# Swaps at the interface of a nanobody with aspartate 1-decarboxylase

Target, aspartate 1-decarboxylase from Gammaproteobacteria: MKRIFLSAKLHKVTTTAVELNYEGSCEIDGVLLDAAGIGAFEQIQIYNINNGNRFTTYTILGKDNSGIISVNGAAARKVNVGDVLIIAAYALYSEEELEGYAPRLCYVNNKNILTKISTGSKKSSLY

Starting binder, a nanobody (VHH) of 121 residues: QVQLVESGGGLVQPGGSLRLSCAASGFTFSFHYMTWVRQAPGKGPEWIATIFFRGSTRYADSTKGRFTISRDNAKNTLYLQMTSLKPEDTALYYCARDVVWIEGPLPFEYRGPGTQVTVSS

Predicted starting complex, target first:
Amino acid sequence: MKRIFLSAKLHKVTTTAVELNYEGSCEIDGVLLDAAGIGAFEQIQIYNINNGNRFTTYTILGKDNSGIISVNGAAARKVNVGDVLIIAAYALYSEEELEGYAPRLCYVNNKNILTKISTGSKKSSLY
Amino acid sequence: QVQLVESGGGLVQPGGSLRLSCAASGFTFSFHYMTWVRQAPGKGPEWIATIFFRGSTRYADSTKGRFTISRDNAKNTLYLQMTSLKPEDTALYYCARDVVWIEGPLPFEYRGPGTQVTVSS
Repeated sequence: MKRIFLSAKLHKVTTTAVELNYEGSCEIDGVLLDAAGIGAFEQIQIYNINNGNRFTTYTILGKDNSGIISVNGAAARKVNVGDVLIIAAYALYSEEELEGYAPRLCYVNNKNILTKISTGSKKSSLY
Repeated sequence: QVQLVESGGGLVQPGGSLRLSCAASGFTFSFHYMTWVRQAPGKGPEWIATIFFRGSTRYADSTKGRFTISRDNAKNTLYLQMTSLKPEDTALYYCARDVVWIEGPLPFEYRGPGTQVTVSS
């Protein structure tokens, strides 16, 4: 049996753009995607801390080291520039894969520059 | 069992170059970010560089511009290209799995025995 678990999180990133007239997606700085292990076109959940809105979209690769977080398409109605977001990815895990379970929790400064990853090699608060 | 084995260290003159390698086994290499750390005698460990799953990199200020981290996921191998070496780069160099740069004591969960780099005239 496989279970859905958090695979990665970008914690408290700042929205840099909203683009209502672009195709639905979230463009994310490529270094943040890489650090989190989130691929282009991968499904993500976005939680807006400022207003409580939550929605599902997919990633597109943003320019490395740009700090870009652009919410595109209809979801732009749920986010303003400057809003603080939690971006989470989930995956299906077998029980065997869960023995080494270590989600990648990525933290950034107010310019969306990576400052820390918590994980990774240690079992977390589950125990 | 996770194994990391560093190689490529040696004696080099100031201004010289070396390329370190780290052979990884016992885990799915491409699923983990990889880090180089060095430790000089009598000092604590110093983070050098990290490379993420698809090749994005971060470097310590002390080595930025002189050192290049890279990885070959097909060969399960991590690399550190060092140029413009200085005597203060003399240290034991380790590769480590799932370690990012340090805001406190370095938690070494998985690392190799290290390879010695000595920069001396």

The site spanned a target helix, carrying Val31, Asp34 and Ala35, and a nearby stretch from Leu114 to Ile117 that ran from a loop into a strand. In the starting binder, Phe52 of CDR2 bridged the two, while residues 53 to 56 gathered around target Asp34 and made backbone hydrogen bonds to it. Binder Tyr33 in CDR1 and Val100 in CDR3 rested against target Ile117, and binder Trp101 lay on target Leu114 and Thr115.

Numbering is sequential along each chain and follows no antibody scheme. All structures and outcomes were computed, and none was confirmed by experiment. Each design was made from, and compared with, the best one so far, called the parent.

## R58Q

The R58Q design was predicted to bind the target better than the starting binder. Arg58, in the binder's CDR2, had only grazed target Val31 and Leu114, whereas Gln58 made a hydrogen bond to the Leu114 backbone. The pose also shifted. Binder Phe52 reached target Val31, binder Ser56 gained a hydrogen bond to target Asp64, and the backbone of binder Thr57 gained one to target Asn65. Binder Phe53 and Trp101 lost their packing against target Gly37 and Thr115, respectively.

The shorter, neutral amide may have let CDR2 settle more favorably, so the benefit need not have come from its own hydrogen bond. R58Q was carried forward.

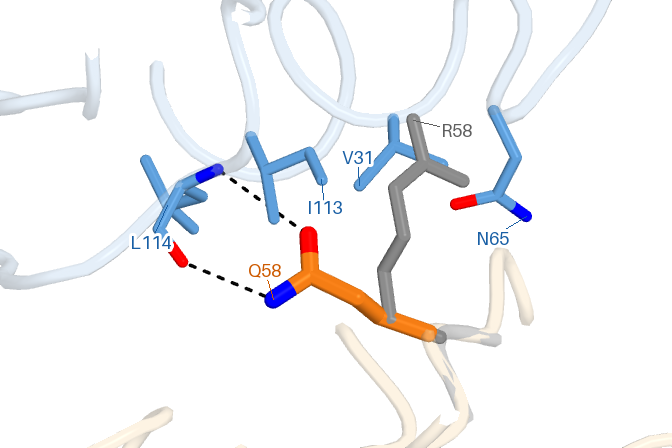
R58Q, with the old binder laid onto the new pose, the old side chain in gray, the new one in orange, and target Val31, Asn65, Ile113 and Leu114 in blue. The close-ups each come from a single predicted structure, whose polar contacts are dashed; a bond that most other predictions lack is treated as absent in the text.

## F52M+F53D

For F52M+F53D, the computed verdict was a large loss. In the parent, Phe52 covered target Val31, Asp34, Ala35, Leu114 and Ile117, a mostly nonpolar patch, while Phe53 lay against target Ala35 and Arg104. The new design could not be placed reliably on the target. Removing both rings probably cost much of that packing, and the added carboxylate may have been repelled by target Asp34. The two effects could not be separated, and the parent was kept.

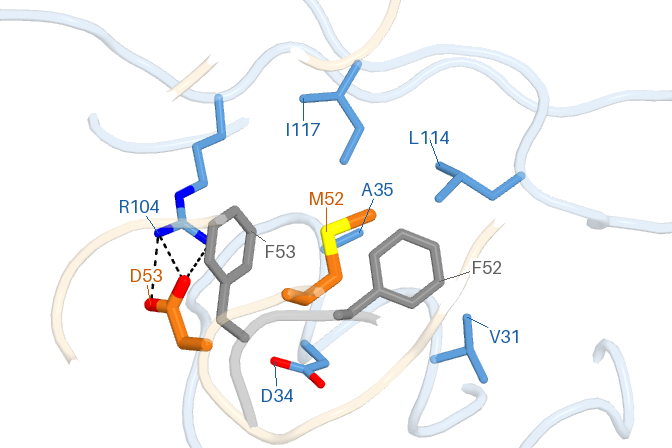
F52M+F53D beside target Val31, Asp34, Ala35, Arg104, Leu114 and Ile117.

## F53E+S56K

F53E+S56K was expected to leave the binder far less able to bind the target. The parent's Ser56 had fitted against target Val31 and Asp34, with hydrogen bonds to both Asp34 and Asp64. No dependable pose emerged after the swaps. Lysine might seem suited to two acidic neighbors, but it may have been too long for the space that serine occupied. Glutamate at binder position 53 also replaced an aromatic surface with a negative charge near target Asp34. Either swap could have been responsible, and neither was retained.

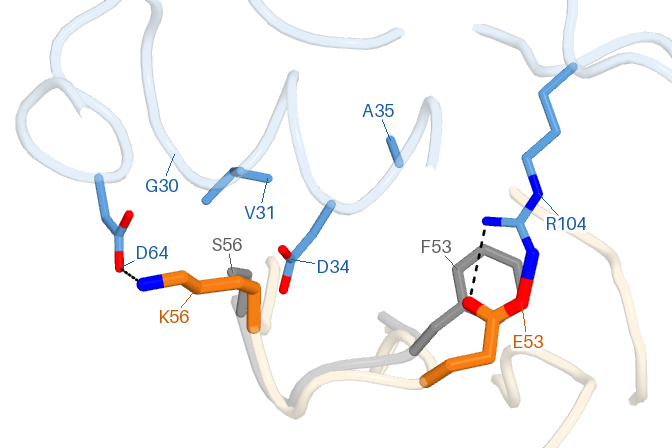
F53E+S56K with target Val31, Asp34, Ala35, Asp64 and Arg104.

## Y33F+F52N

The predicted consequence of Y33F+F52N for complex formation was a large loss. Both original binder rings had touched target Ile117, and the pose after the swaps was too uncertain to assign contacts. Y33F removed only a hydroxyl, whereas F52N put a small polar amide where a ring had covered the nonpolar patch. Chemistry made F52N the likelier cause, although neither swap was tested alone. The parent stayed in place.

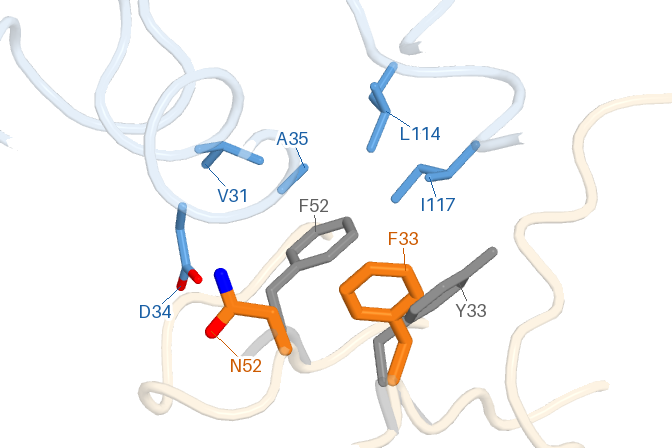
Y33F+F52N laid onto the parent's pose, with target Val31, Asp34, Ala35, Leu114 and Ile117.

## G55K

G55K left the modelled hold on the target about as it was in the parent. Binder Lys55 kept the backbone hydrogen bond that glycine had made to target Asp34, and its side chain added no contact. The position therefore appeared to contribute through its main chain and to have room for a long side chain. The hydrogen bond from binder Ser56 to target Asp64 disappeared at no evident cost. The swap was not carried forward.

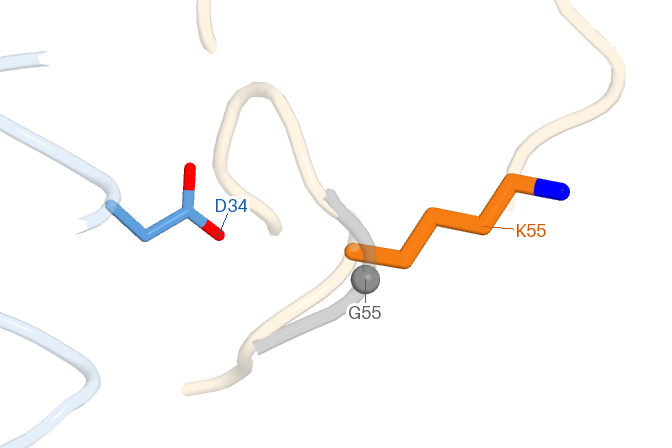
G55K next to target Asp34.

## R54E+S56E

The R54E+S56E design was predicted to bind far worse than the parent. Binder Arg54 had lain against target Asp34, bonded to it through the main chain, and made another hydrogen bond to the backbone of target Ile38. With glutamate there and in place of binder Ser56, no trustworthy complex was obtained. Repulsion from target Asp34 and Asp64 was a plausible cause, perhaps compounded by crowding at binder position 56. Both swaps were dropped.

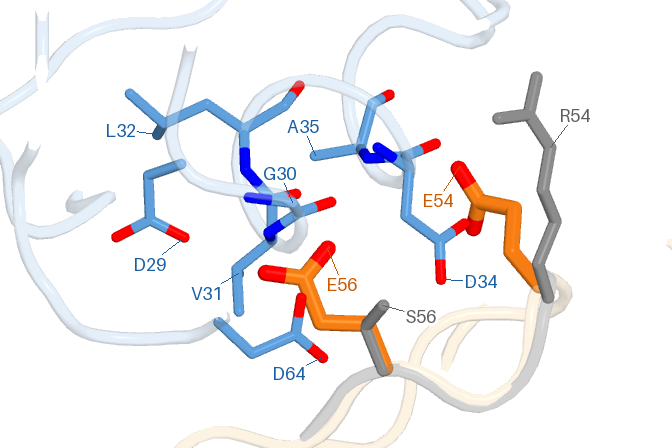
R54E+S56E laid onto the parent's pose, with target residues including Val31, Asp34, Ala35 and Asp64.

## F52M

For F52M alone, the computed verdict was a loss. Binder Met52 still touched target Asp34 and Ala35 but no longer reached Val31, Leu114 or Ile117. The pose shifted, bringing binder Tyr33 onto target Ala35 with a hydrogen bond to its backbone, and moving binder Phe53 from target Ala35 to Gly37. Binder Ser56 and Thr57 lost their hydrogen bonds to target Asp64 and Asn65.

Nonpolar character alone seemed insufficient, since flexible methionine did not span the helix and strand as the flat ring had. Phe52 was kept.

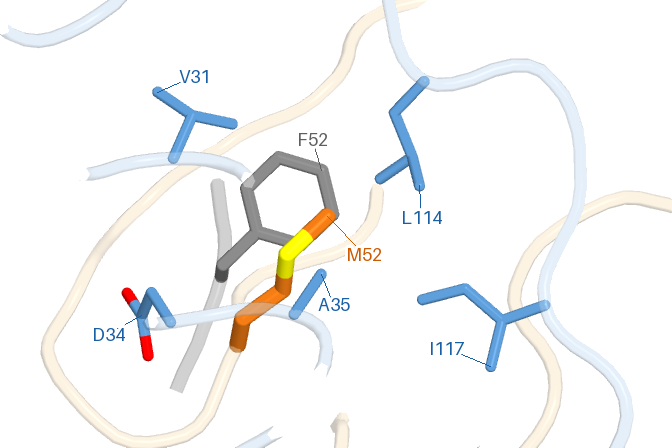
F52M among target Val31, Asp34, Ala35, Leu114 and Ile117.

## S56L

S56L was expected to leave the binder much less able to bind the target. The swap removed the hydroxyl that had bonded to target Asp34 and Asp64 and put a bulky, nonpolar group in its place, and the design had no reliable pose. This single swap showed that binder position 56 was sensitive in its own right. Together with the lysine and glutamate designs, it suggested a need for a small side chain able to donate a hydrogen bond. Ser56 was retained.

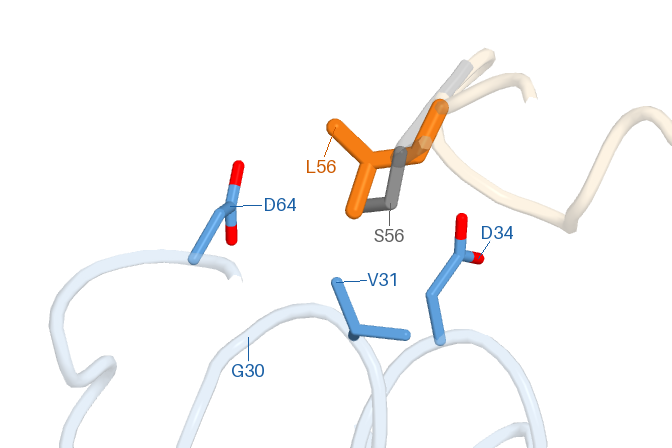
S56L with target Gly30, Val31, Asp34 and Asp64.

## W101R

W101R made essentially no difference to predicted complex formation. In the parent, Trp101 of CDR3 only brushed target Asn109, Ile113, Leu114 and Thr115. Arginine settled against Thr115, while binder Gln58 lost its hydrogen bond to the target Leu114 backbone. These changes may have offset each other, or both may have mattered little. The large indole appeared dispensable, but the parent was unchanged.

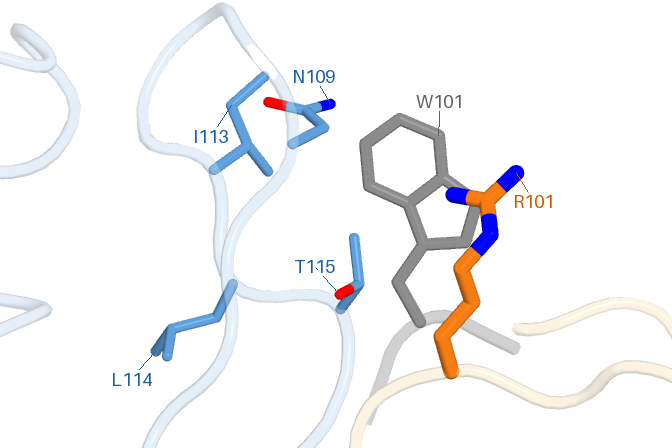
W101R near target Asn109, Ile113, Leu114 and Thr115.

## F52K

F52K left the modelled hold on the target far looser than the parent's. The ring that had covered target Val31, Ala35, Leu114 and Ile117 gave way to a flexible, charged chain, and the binder's placement became uncertain. The cost of burying a charge in that nonpolar patch probably outweighed any attraction to target Asp34. Phe52 again stayed.

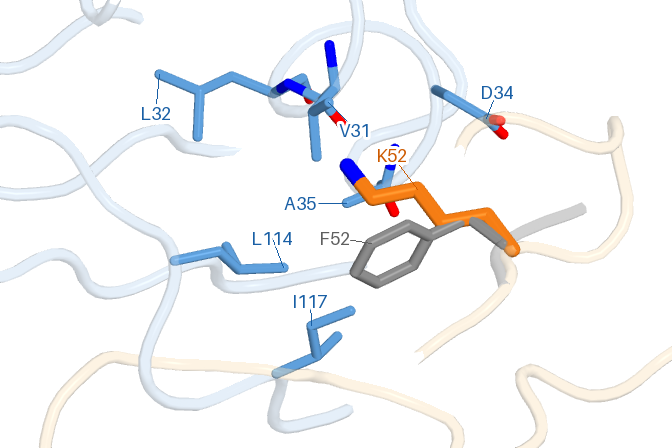
F52K laid onto the parent's pose, with target Val31, Leu32, Asp34, Ala35, Leu114 and Ile117.

## R54H

The R54H design was predicted to bind worse than the parent. Binder His54 preserved both the packing and the backbone hydrogen bond with target Asp34, but lacked arginine's bond to the target Ile38 backbone. Histidine is shorter and mostly uncharged, so the loss could have reflected reduced reach, weaker attraction to Asp34, or both. The swap was set aside.

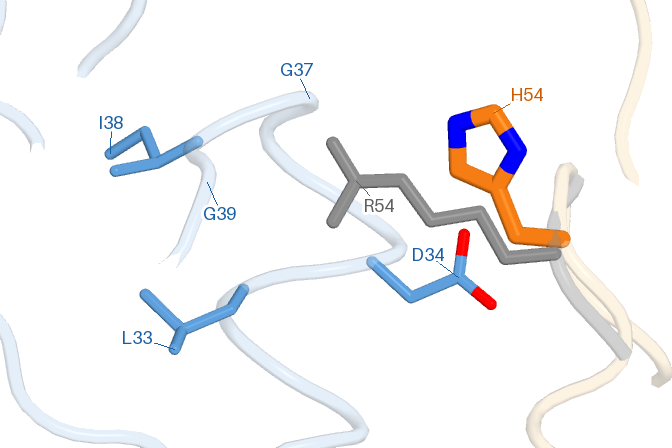
R54H with target Leu33, Asp34, Gly37, Ile38 and Gly39.

## F53W+R54Y

The computed verdict on F53W+R54Y was a large loss. Both new binder residues lay against target Asp34 and kept their backbone hydrogen bonds to it. However, Trp53 gave up phenylalanine's contacts with target Ala35 and Arg104, and Tyr54 had neither arginine's charge nor its bond to target Ile38. The backbone bonds were apparently not enough without suitable side chains, although the share of each swap remained unknown. Neither was kept.

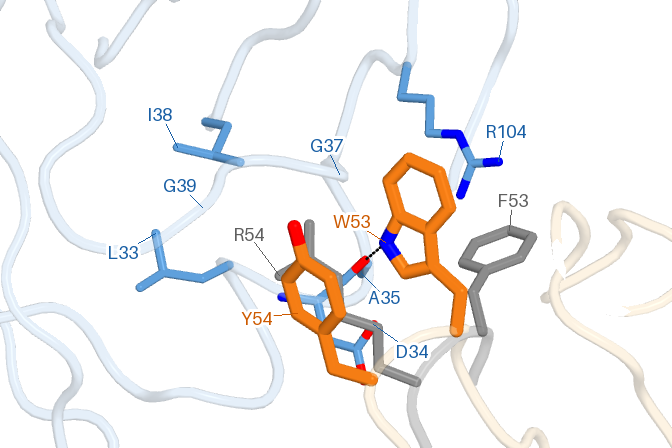
F53W+R54Y with target residues including Asp34, Ala35, Ile38 and Arg104.

## V100L

V100L was expected to leave the binder better able to bind the target. In the parent, Val100 of CDR3 rested on target Leu114, Thr115 and Lys116, and leucine touched the same residues, so the contacts alone did not explain the gain. The longer nonpolar side chain may have filled the space against this stretch more snugly. This design became the parent.

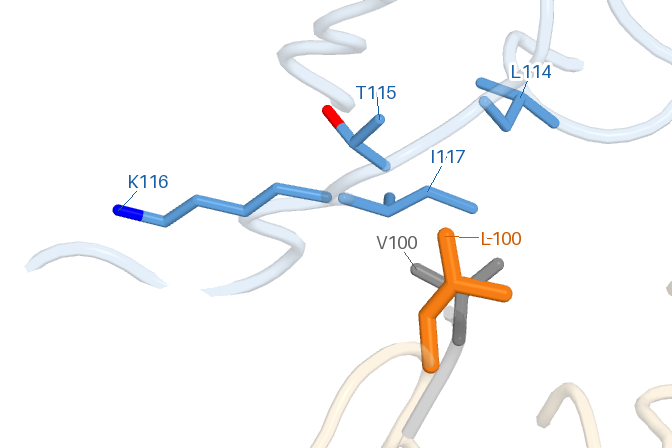
V100L against target Leu114, Thr115, Lys116 and Ile117.

## R54K+W101D

The predicted consequence of R54K+W101D for complex formation was a gain. Binder Lys54 kept the packing and backbone hydrogen bond with target Asp34, while losing arginine's contact with target Gly37 and its bond to Ile38. Unlike glutamate, histidine and tyrosine, it preserved the positive charge, which may have mattered more than that bond.

Binder Trp101 had only skimmed target Thr115, whereas Asp101 lay against target Lys116, where opposite charges could attract. Neither swap was tested alone, so the gain belonged to the pair, and both were carried forward.

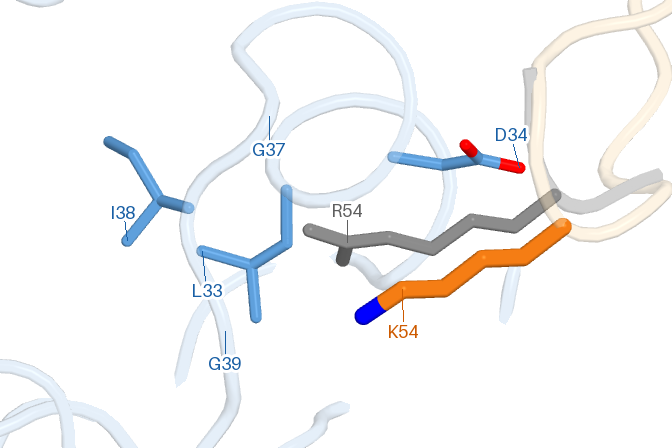
The R54K swap with target Leu33, Asp34, Gly37, Ile38 and Gly39.

## I102T+P107E

I102T+P107E left the modelled hold on the target tighter than the parent's. Binder Thr102 kept isoleucine's backbone-to-backbone hydrogen bond with target Thr115 and now also nestled against that residue, as did binder Glu103. A smaller, more polar side chain may have let CDR3 lie closer to the strand. Binder position 107 had no lasting contact with the target as either proline or glutamate, although an indirect effect through loop shape or charge could not be excluded. Both swaps were retained.

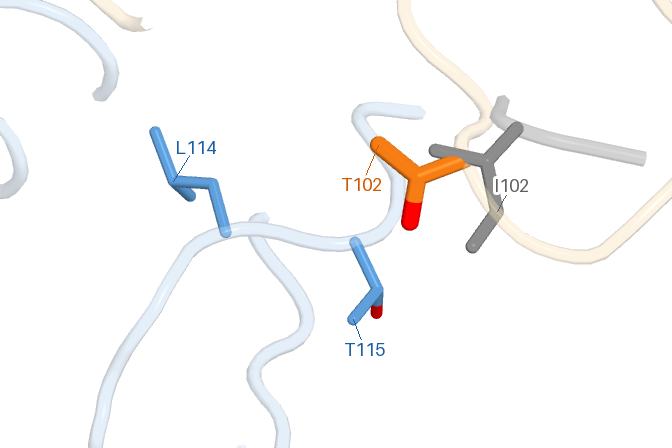
The I102T swap beside target Leu114 and Thr115.

## R54K+R58Q+V100L+W101D+I102T+P107E

The best design overall combined these six swaps. It was predicted to bind far better than the starting binder, and its interface was modelled with confidence.

Final binder: QVQLVESGGGLVQPGGSLRLSCAASGFTFSFHYMTWVRQAPGKGPEWIATIFFKGSTQYADSTKGRFTISRDNAKNTLYLQMTSLKPEDTALYYCARDVLDTEGPLEFEYRGPGTQVTVSS

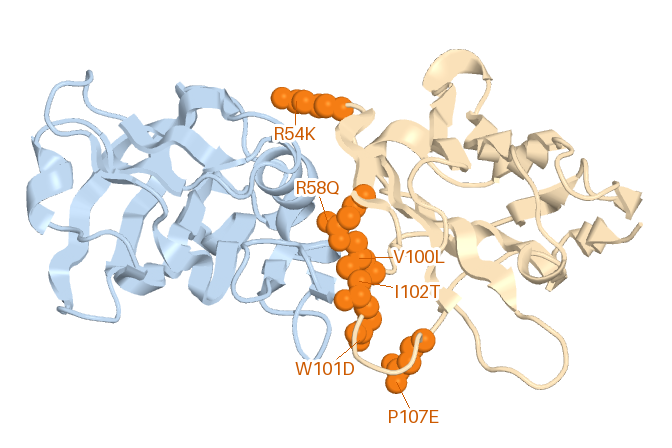
The whole final complex, with the target in pale blue, the binder in pale orange, and the side chains that differ from the start as orange spheres.

The predictions favored a binder anchored by CDR2. Its Phe52 spanned the target's nonpolar patch of Val31, Ala35, Leu114 and Ile117, its Phe53 covered target Ala35 and Arg104, and the backbone of its residues 53 to 56 cradled target Asp34. The preferred designs had a positive side chain at binder position 54, a small serine at 56 for target Asp34 and Asp64, and glutamine at 58 beside target Leu114. Binder position 55 tolerated lysine without benefit.

Along the target strand from Thr115 to Ile117, the predictions favored a CDR3 that paired backbone to backbone through Leu100 and Thr102, with Asp101 beside target Lys116. Of the retained CDR3 swaps, only V100L was shown to help alone. The changes to avoid were loss of the ring at binder position 52, a larger side chain at 56 and loss of the positive charge at 54. Acidic residues at binder positions 53, 54 and 56, all near target Asp34, were also disfavored, although they were tried only in paired swaps.